User: What chemical problem does this site on a Paenibacillus Rieske [2Fe-2S] domain-containing protein pose for a 65-residue minibinder?

The target sequence is: MVWNLVAREGEIAPGKAKLVQVDNKQIGIFYEGNKYYAILNICPHFHAEICKGHVTGTLICHSFEEYEMRHDELVLRCPWHHWEFAMDSGKAVIPSIKQRLKIYEVKVEDGNVFVAV

The starting binder is: GPETLEQKHLKVYEKIKGMPEKEKIDFAYEFLNSPMPKKSKSPPPNEETATKFVDLLESIAAANQ

Modelled complex:
Amino acid sequence: MVWNLVAREGEIAPGKAKLVQVDNKQIGIFYEGNKYYAILNICPHFHAEICKGHVTGTLICHSFEEYEMRHDELVLRCPWHHWEFAMDSGKAVIPSIKQRLKIYEVKVEDGNVFVAV
Amino acid sequence: GPETLEQKHLKVYEKIKGMPEKEKIDFAYEFLNSPMPKKSKSPPPNEETATKFVDLLESIAAANQ
Repeated sequence: MVWNLVAREGEIAPGKAKLVQVDNKQIGIFYEGNKYYAILNICPHFHAEICKGHVTGTLICHSFEEYEMRHDELVLRCPWHHWEFAMDSGKAVIPSIKQRLKIYEVKVEDGNVFVAV
Repeated sequence: GPETLEQKHLKVYEKIKGMPEKEKIDFAYEFLNSPMPKKSKSPPPNEETATKFVDLLESIAAANQ
């Protein structure tokens, strides 16, 4: 596991990942809700570029008649087949989907953003 | 057996599949603001919530292919 410099702090705006190449991997670096996320740019379903997908809050369904929008838990939506994954764990939102995103550890040190690969 | 939450959502999706995106969102907004009893203390539905509801329906449909 090696720390890789991928961005300067403040370089990445919310809403659009910075795509970086680390060895043979393309990794999307997101800045959302004052937190960094690093995600392998491959959807586990059909290998779409997941990091070009949409970042949203989570819609919680309490019952068929009751829905609540939460922004303290972010998801990344695949642009091809609309599978959604938690950005912090990589787990799919729908429990029957067992495939996960690959998530990498991120740290900020001396104004620089590093990803452990 | 009793109809599951997922089955109920699939029926809603069948009503809107094939519509233009704006029409799906308009439908979702009306659905979320229906006069059905509400027990949640969440904020009133808005465009973001309506868009996300359409996303939920599409995700459930895709998972059931």

Model: The site's strands and loops mix aromatic and aliphatic side chains with charged ones, so a binder must cover greasy surface while accommodating polar groups that give up water reluctantly. All structures and outcomes here are computed, not measured. Each mutant is compared with the incumbent, the best design so far.

User: The binder's loop residue Ser40 grazes target His62, Glu66 and Glu68. What does S40K do?

Model: Predicted affinity is essentially unchanged. Despite the nearby acids, the lysine finds no lasting partner, and the starting design stays.

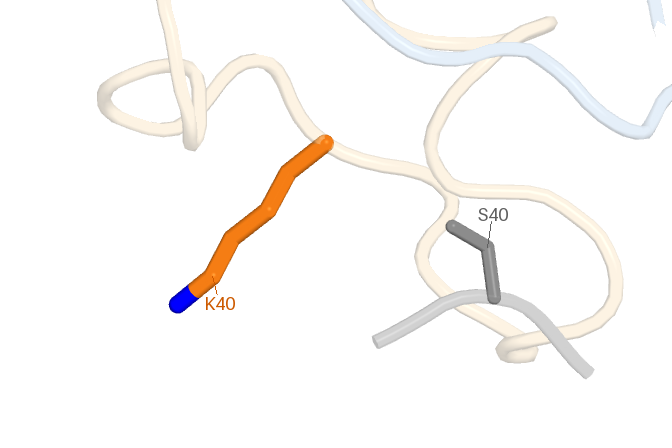
S40K, with the old binder overlaid on the new pose and no target residue near enough to draw; close-ups show old side chains gray, new ones orange and target residues blue. Only one of the repeated predictions is pictured each time, with dashes for its possible hydrogen bonds; the description keeps to bonds found in a majority of the models.

User: In binder helix 3, Asp55 and Glu58 pair with target Arg77, and Glu58 hydrogen-bonds to target His82. What about D55E+E58K?

Model: It performs about the same in silico and is set aside. Glu55 keeps the salt bridge and takes over the hydrogen bond, perhaps compensating for Lys58, which merely rests against His82.

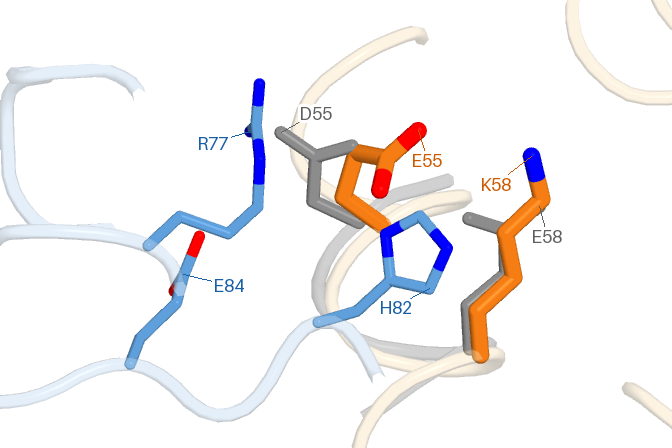
D55E+E58K beside target Arg77, His82 and Glu84.

User: Next is P35K+P37K+S59G. The helix 2 prolines have no regular partners, while Ser59 hydrogen-bonds to the backbone of target His82.

Model: This mutant is predicted to bind better and becomes the incumbent. Lys35 lies against target Glu65, Lys37 brushes it, and the Gly59 backbone hydrogen-bonds to target Trp83. Charge complementarity or a closer approach could contribute, but the edits are not separated.

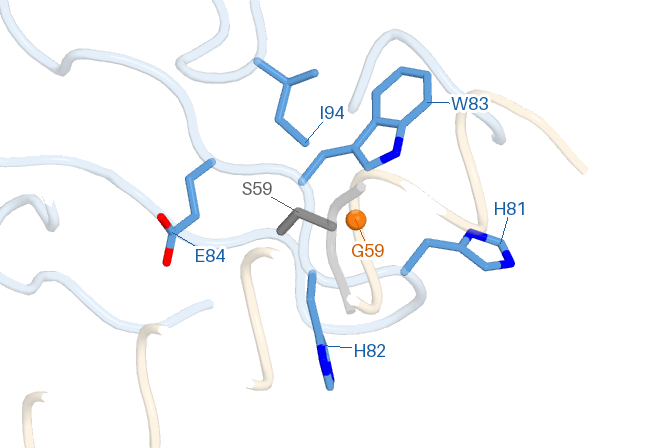
S59G near target His82, Trp83 and Ile94.

User: Lys52, in helix 3, touches target Leu59 and Met69, hydrogen-bonds to Thr56 and the Gly57 backbone, and pairs with Glu84. How does K52Y fare?

Model: It is expected to hurt and is dropped. Tyrosine makes broad contact, reaching target Thr58 and Arg77, but loses the hydrogen bonds and salt bridge. Bulk apparently cannot replace those polar links.

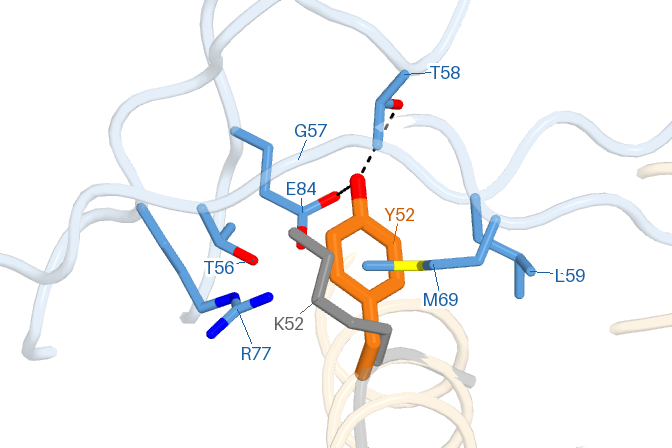
K52Y among target Thr56, Gly57, Leu59, Met69, Arg77 and Glu84.

User: And K8W+L56Y+I60L? Lys8, in helix 1, leans on target Phe64, while Leu56 and Ile60 meet target Ile94.

Model: Predicted affinity is lower, so none is kept. Each replacement retains its partner, but binder His9, Val12 and Phe31 lose Phe64. The larger rings may disturb the fit, though no single edit can be blamed.

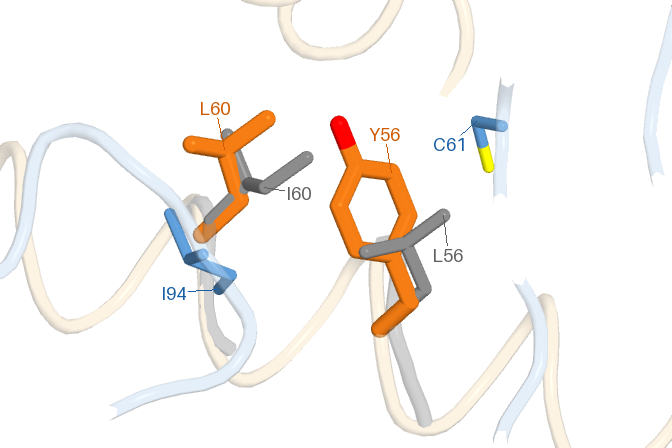
L56Y+I60L with target Cys61 and Ile94.

User: Asp55 now bonds with target Arg77 and His82 and sits near Glu84. What happens with D55Y?

Model: The edit is expected to enhance affinity and joins the incumbent. Tyrosine gives up the salt bridge and hydrogen bond but lies against both Arg77 and His82. A ring probably suits their flat groups, and removing the charge may relieve repulsion from Glu84.

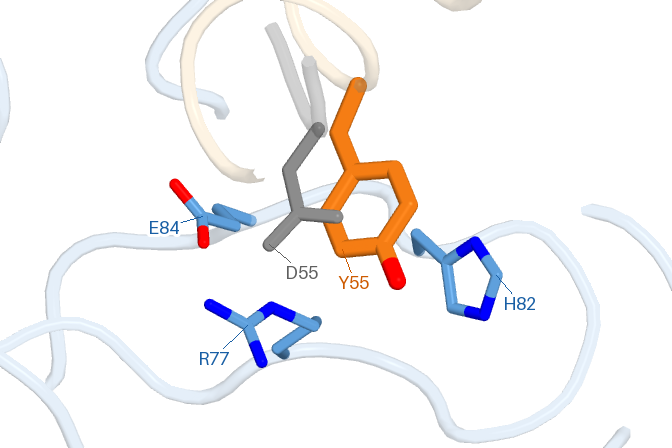
D55Y beside target Arg77, His82 and Glu84.

User: Thr49, in helix 3, only skims target Leu59 and Met69. What about T49I?

Model: No real change in binding is predicted. Isoleucine settles against Met69, evidently adding too little to matter, and threonine stays.

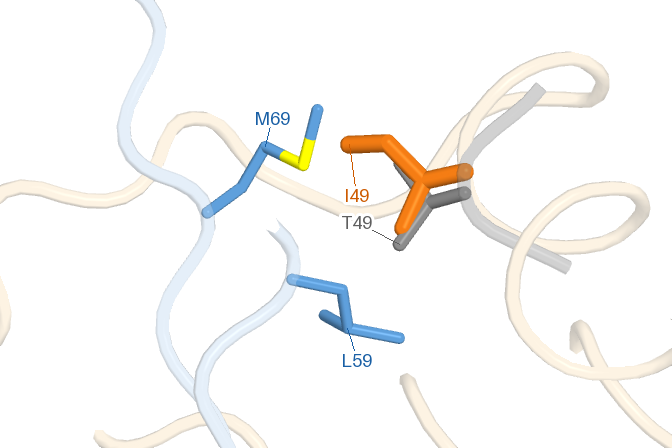
T49I near target Leu59 and Met69.

User: What does K8R do to the lysine resting on target Phe64?

Model: It is expected neither to help nor to hurt. Arginine covers the same ring, plausibly doing the same job, and is not adopted.

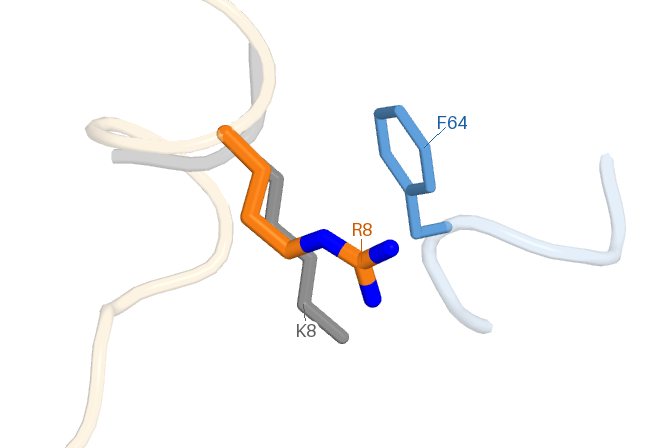
K8R against target Phe64.

User: Consider L5M+E6Q+Y55L. In helix 1, Leu5 touches target Ser63 and Phe64, and Glu6 hydrogen-bonds to Ser96. Tyr55 covers target Arg77 and His82.

Model: This mutant is predicted to bind far worse and is discarded. Met5 keeps leucine's partners and adds target Cys61, but Gln6 lets go of Ser96, and Leu55 leaves both of tyrosine's partners. Either loss could be responsible.

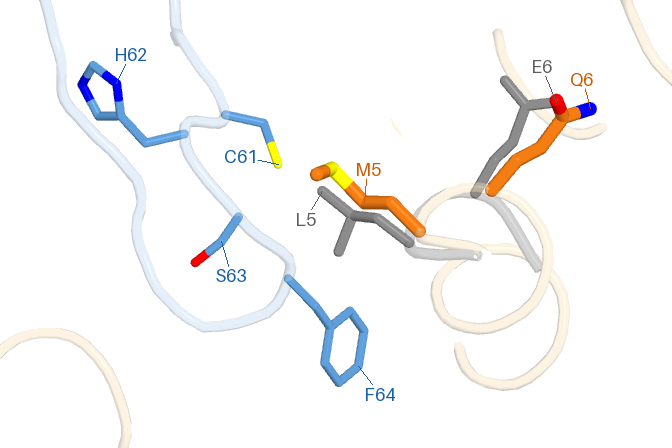
L5M+E6Q near target Cys61, Ser63 and Phe64, with the old binder overlaid on the new pose.

User: How about E6Y alone, replacing the glutamate bonded to target Ser96?

Model: Predicted affinity falls sharply, so Glu6 stays. Tyrosine hardly reaches Ser96, while binder His9 loses contacts with target Cys61 and Tyr67. The carboxylate's hydrogen bonding probably holds helix 1 in position, which would also fit the glutamine mutant.

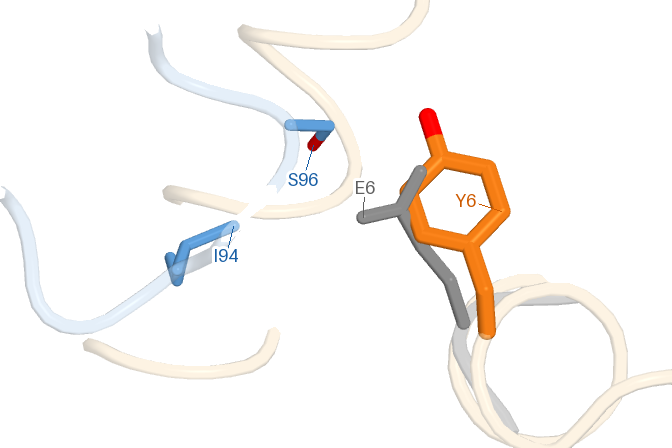
E6Y near target Ile94 and Ser96.

User: Val12, in helix 1, also touches target Phe64. What comes of V12Y?

Model: It ties with the incumbent in silico and is not kept. Tyrosine meets only the same ring, so its extra surface seems to go unused.

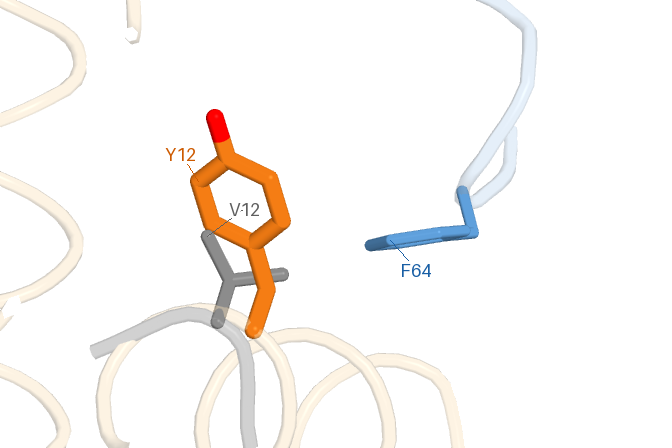
V12Y against target Phe64.

User: And E6K+K39I+K52P? Glu6 holds target Ser96, Lys39 in helix 2 pairs with target Glu66, and Lys52 links target Gly57 and Glu84.

Model: The combination is expected to reduce affinity greatly and is dropped. All those polar links vanish, although Pro52 touches target Leu59 and Met69. Proline may also distort helix 3, but the individual costs are unknown.

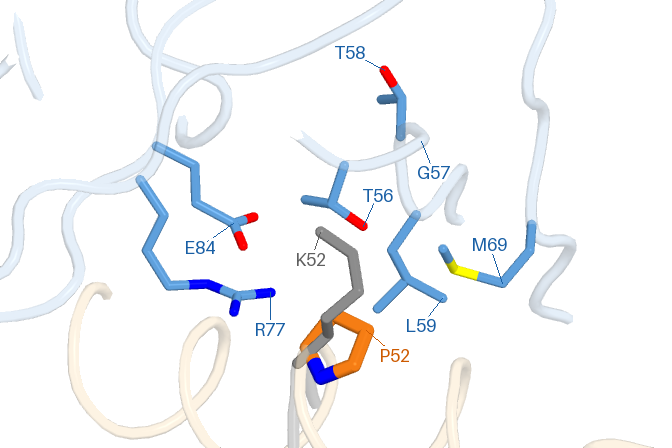
K52P among target Gly57, Leu59, Met69 and Glu84.

User: What if K8E reverses the charge beside target Phe64?

Model: Predicted affinity holds level, and lysine stays. Glutamate touches the ring too, suggesting that the side chain's carbon stem matters more here than its charge.

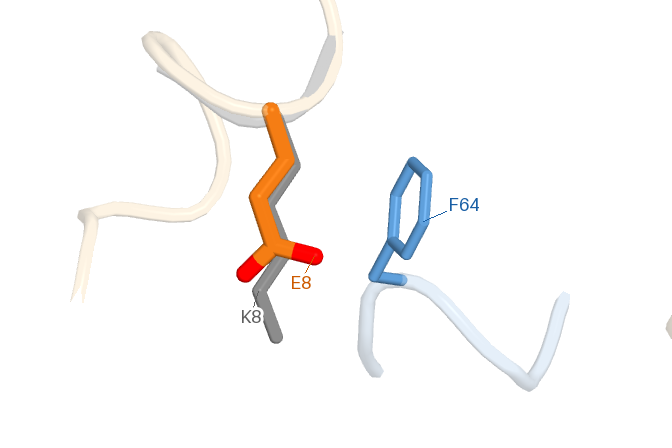
K8E against target Phe64.

User: Next is L5V+E6P+I60R, changing the residues that meet target Ser63 and Phe64, Ser96, and Ile94, respectively.

Model: It underperforms severely in silico and is discarded. The prediction yields no trustworthy arrangement, so new contacts cannot be assigned. Losing the carboxylate or putting a charge against Ile94 are possible causes.

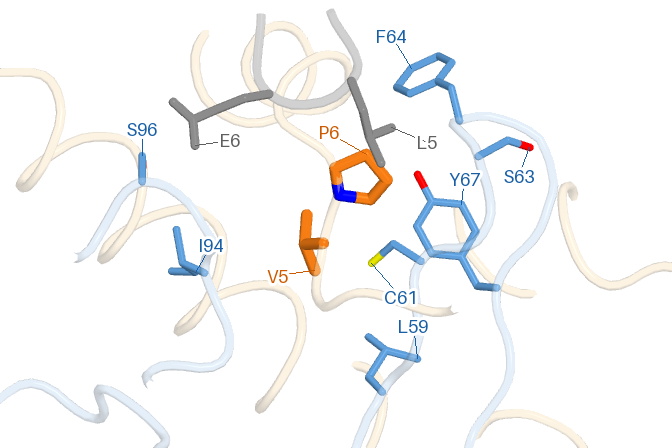
L5V+E6P overlaid on the earlier design's pose, with target Cys61, Ser63, Phe64 and Ser96.

User: What about M19L+L56I? The loop residue Met19 has no persistent target partner, and Leu56 touches target Ile94.

Model: The pair outperforms the incumbent in silico and replaces it. Leu19 stays off the interface, while Ile56 spans target Leu59 and Ile94, and binder Thr49 settles against Leu59. Snugger hydrophobic packing is plausible, but an indirect contribution from Leu19 cannot be excluded.

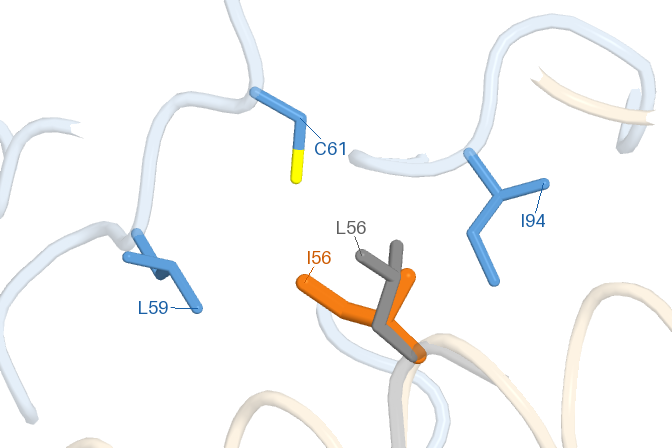
L56I with target Leu59, Cys61 and Ile94.

User: And K52R+Y55H? Besides holding target Gly57 and Glu84, Lys52 lies along Thr58, Leu59 and Met69. Tyr55 covers target Arg77 and His82.

Model: It is predicted to bind worse, so neither edit stays. Arg52 keeps the polar links but trades the other contacts for Arg77, and His55 retains only His82. Binder Ile56 also loses Leu59. Poorer packing may explain the drop, with either edit at fault.

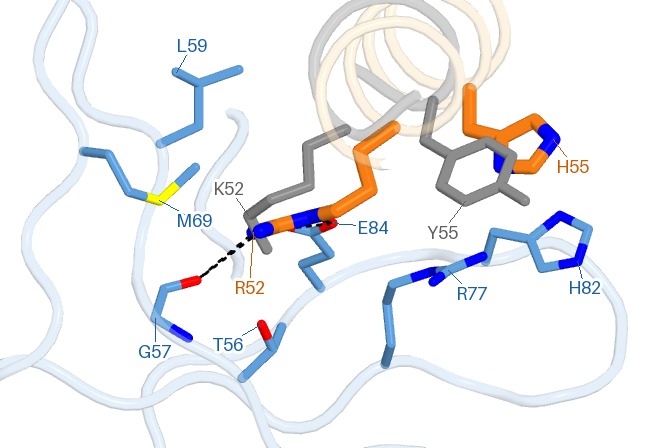
K52R+Y55H among target Gly57, Leu59, Arg77, His82 and Glu84.

User: His9, in helix 1, touches target Cys61 and Phe64 and hydrogen-bonds to Tyr67. Tyr29, in helix 2, has no stable target contact. What does H9F+Y29V do?

Model: Binding is predicted to be much the same, leaving the incumbent in place. Phe9 keeps Cys61 and Phe64 but loses Tyr67, and Val29 remains unengaged. Binder Met36 gains contacts with target Phe64, Glu65 and Glu66, perhaps offsetting the loss.

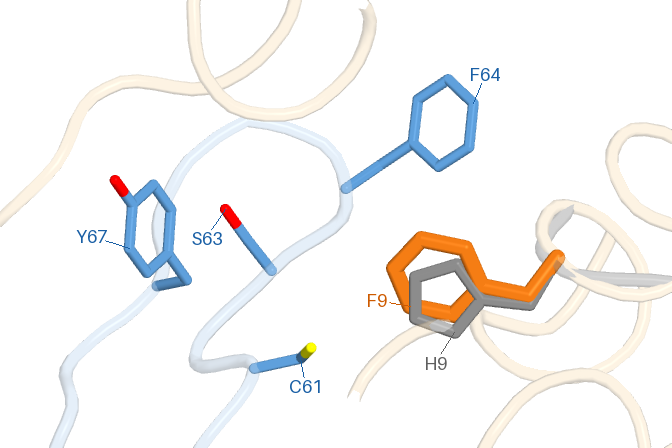
H9F near target Cys61, Phe64 and Tyr67.

User: Which design comes out best overall?

Model: The one carrying M19L+P35K+P37K+D55Y+L56I+S59G. It is predicted to bind far better than the start, with a confidently modelled interface.

Its sequence is: GPETLEQKHLKVYEKIKGLPEKEKIDFAYEFLNSKMKKKSKSPPPNEETATKFVYILEGIAAANQ

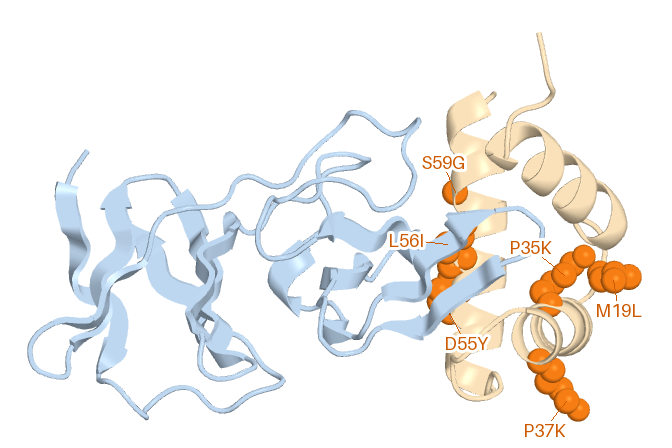
The final complex, with the target pale blue, the binder pale orange and side chains that differ from the start as orange spheres.

User: What does this target want from a binder?

Model: The predictions favor hydrophobic packing framed by specific polar links. Binder Leu5, His9, Val12, Phe31, Leu32 and Met36 gather around target Phe64 and Tyr67, while Phe53, Ile56 and Ile60 cover target Leu59 and Ile94.

The best single-edit evidence supports glutamate at binder position 6 for target Ser96, lysine at 52 for the Gly57 backbone and Glu84, and tyrosine at 55 against Arg77 and His82. Lys35, Ile56 and Gly59 are favored only as parts of combinations.

Binder position 8 tolerates either charge, and extra bulk at 12 or greasiness at 49 brings no predicted gain. The predictions argue against replacing Glu6 or Lys52, exchanging Tyr55 for something smaller, or enlarging positions 8 and 56 together, although the last two warnings rest on combined edits.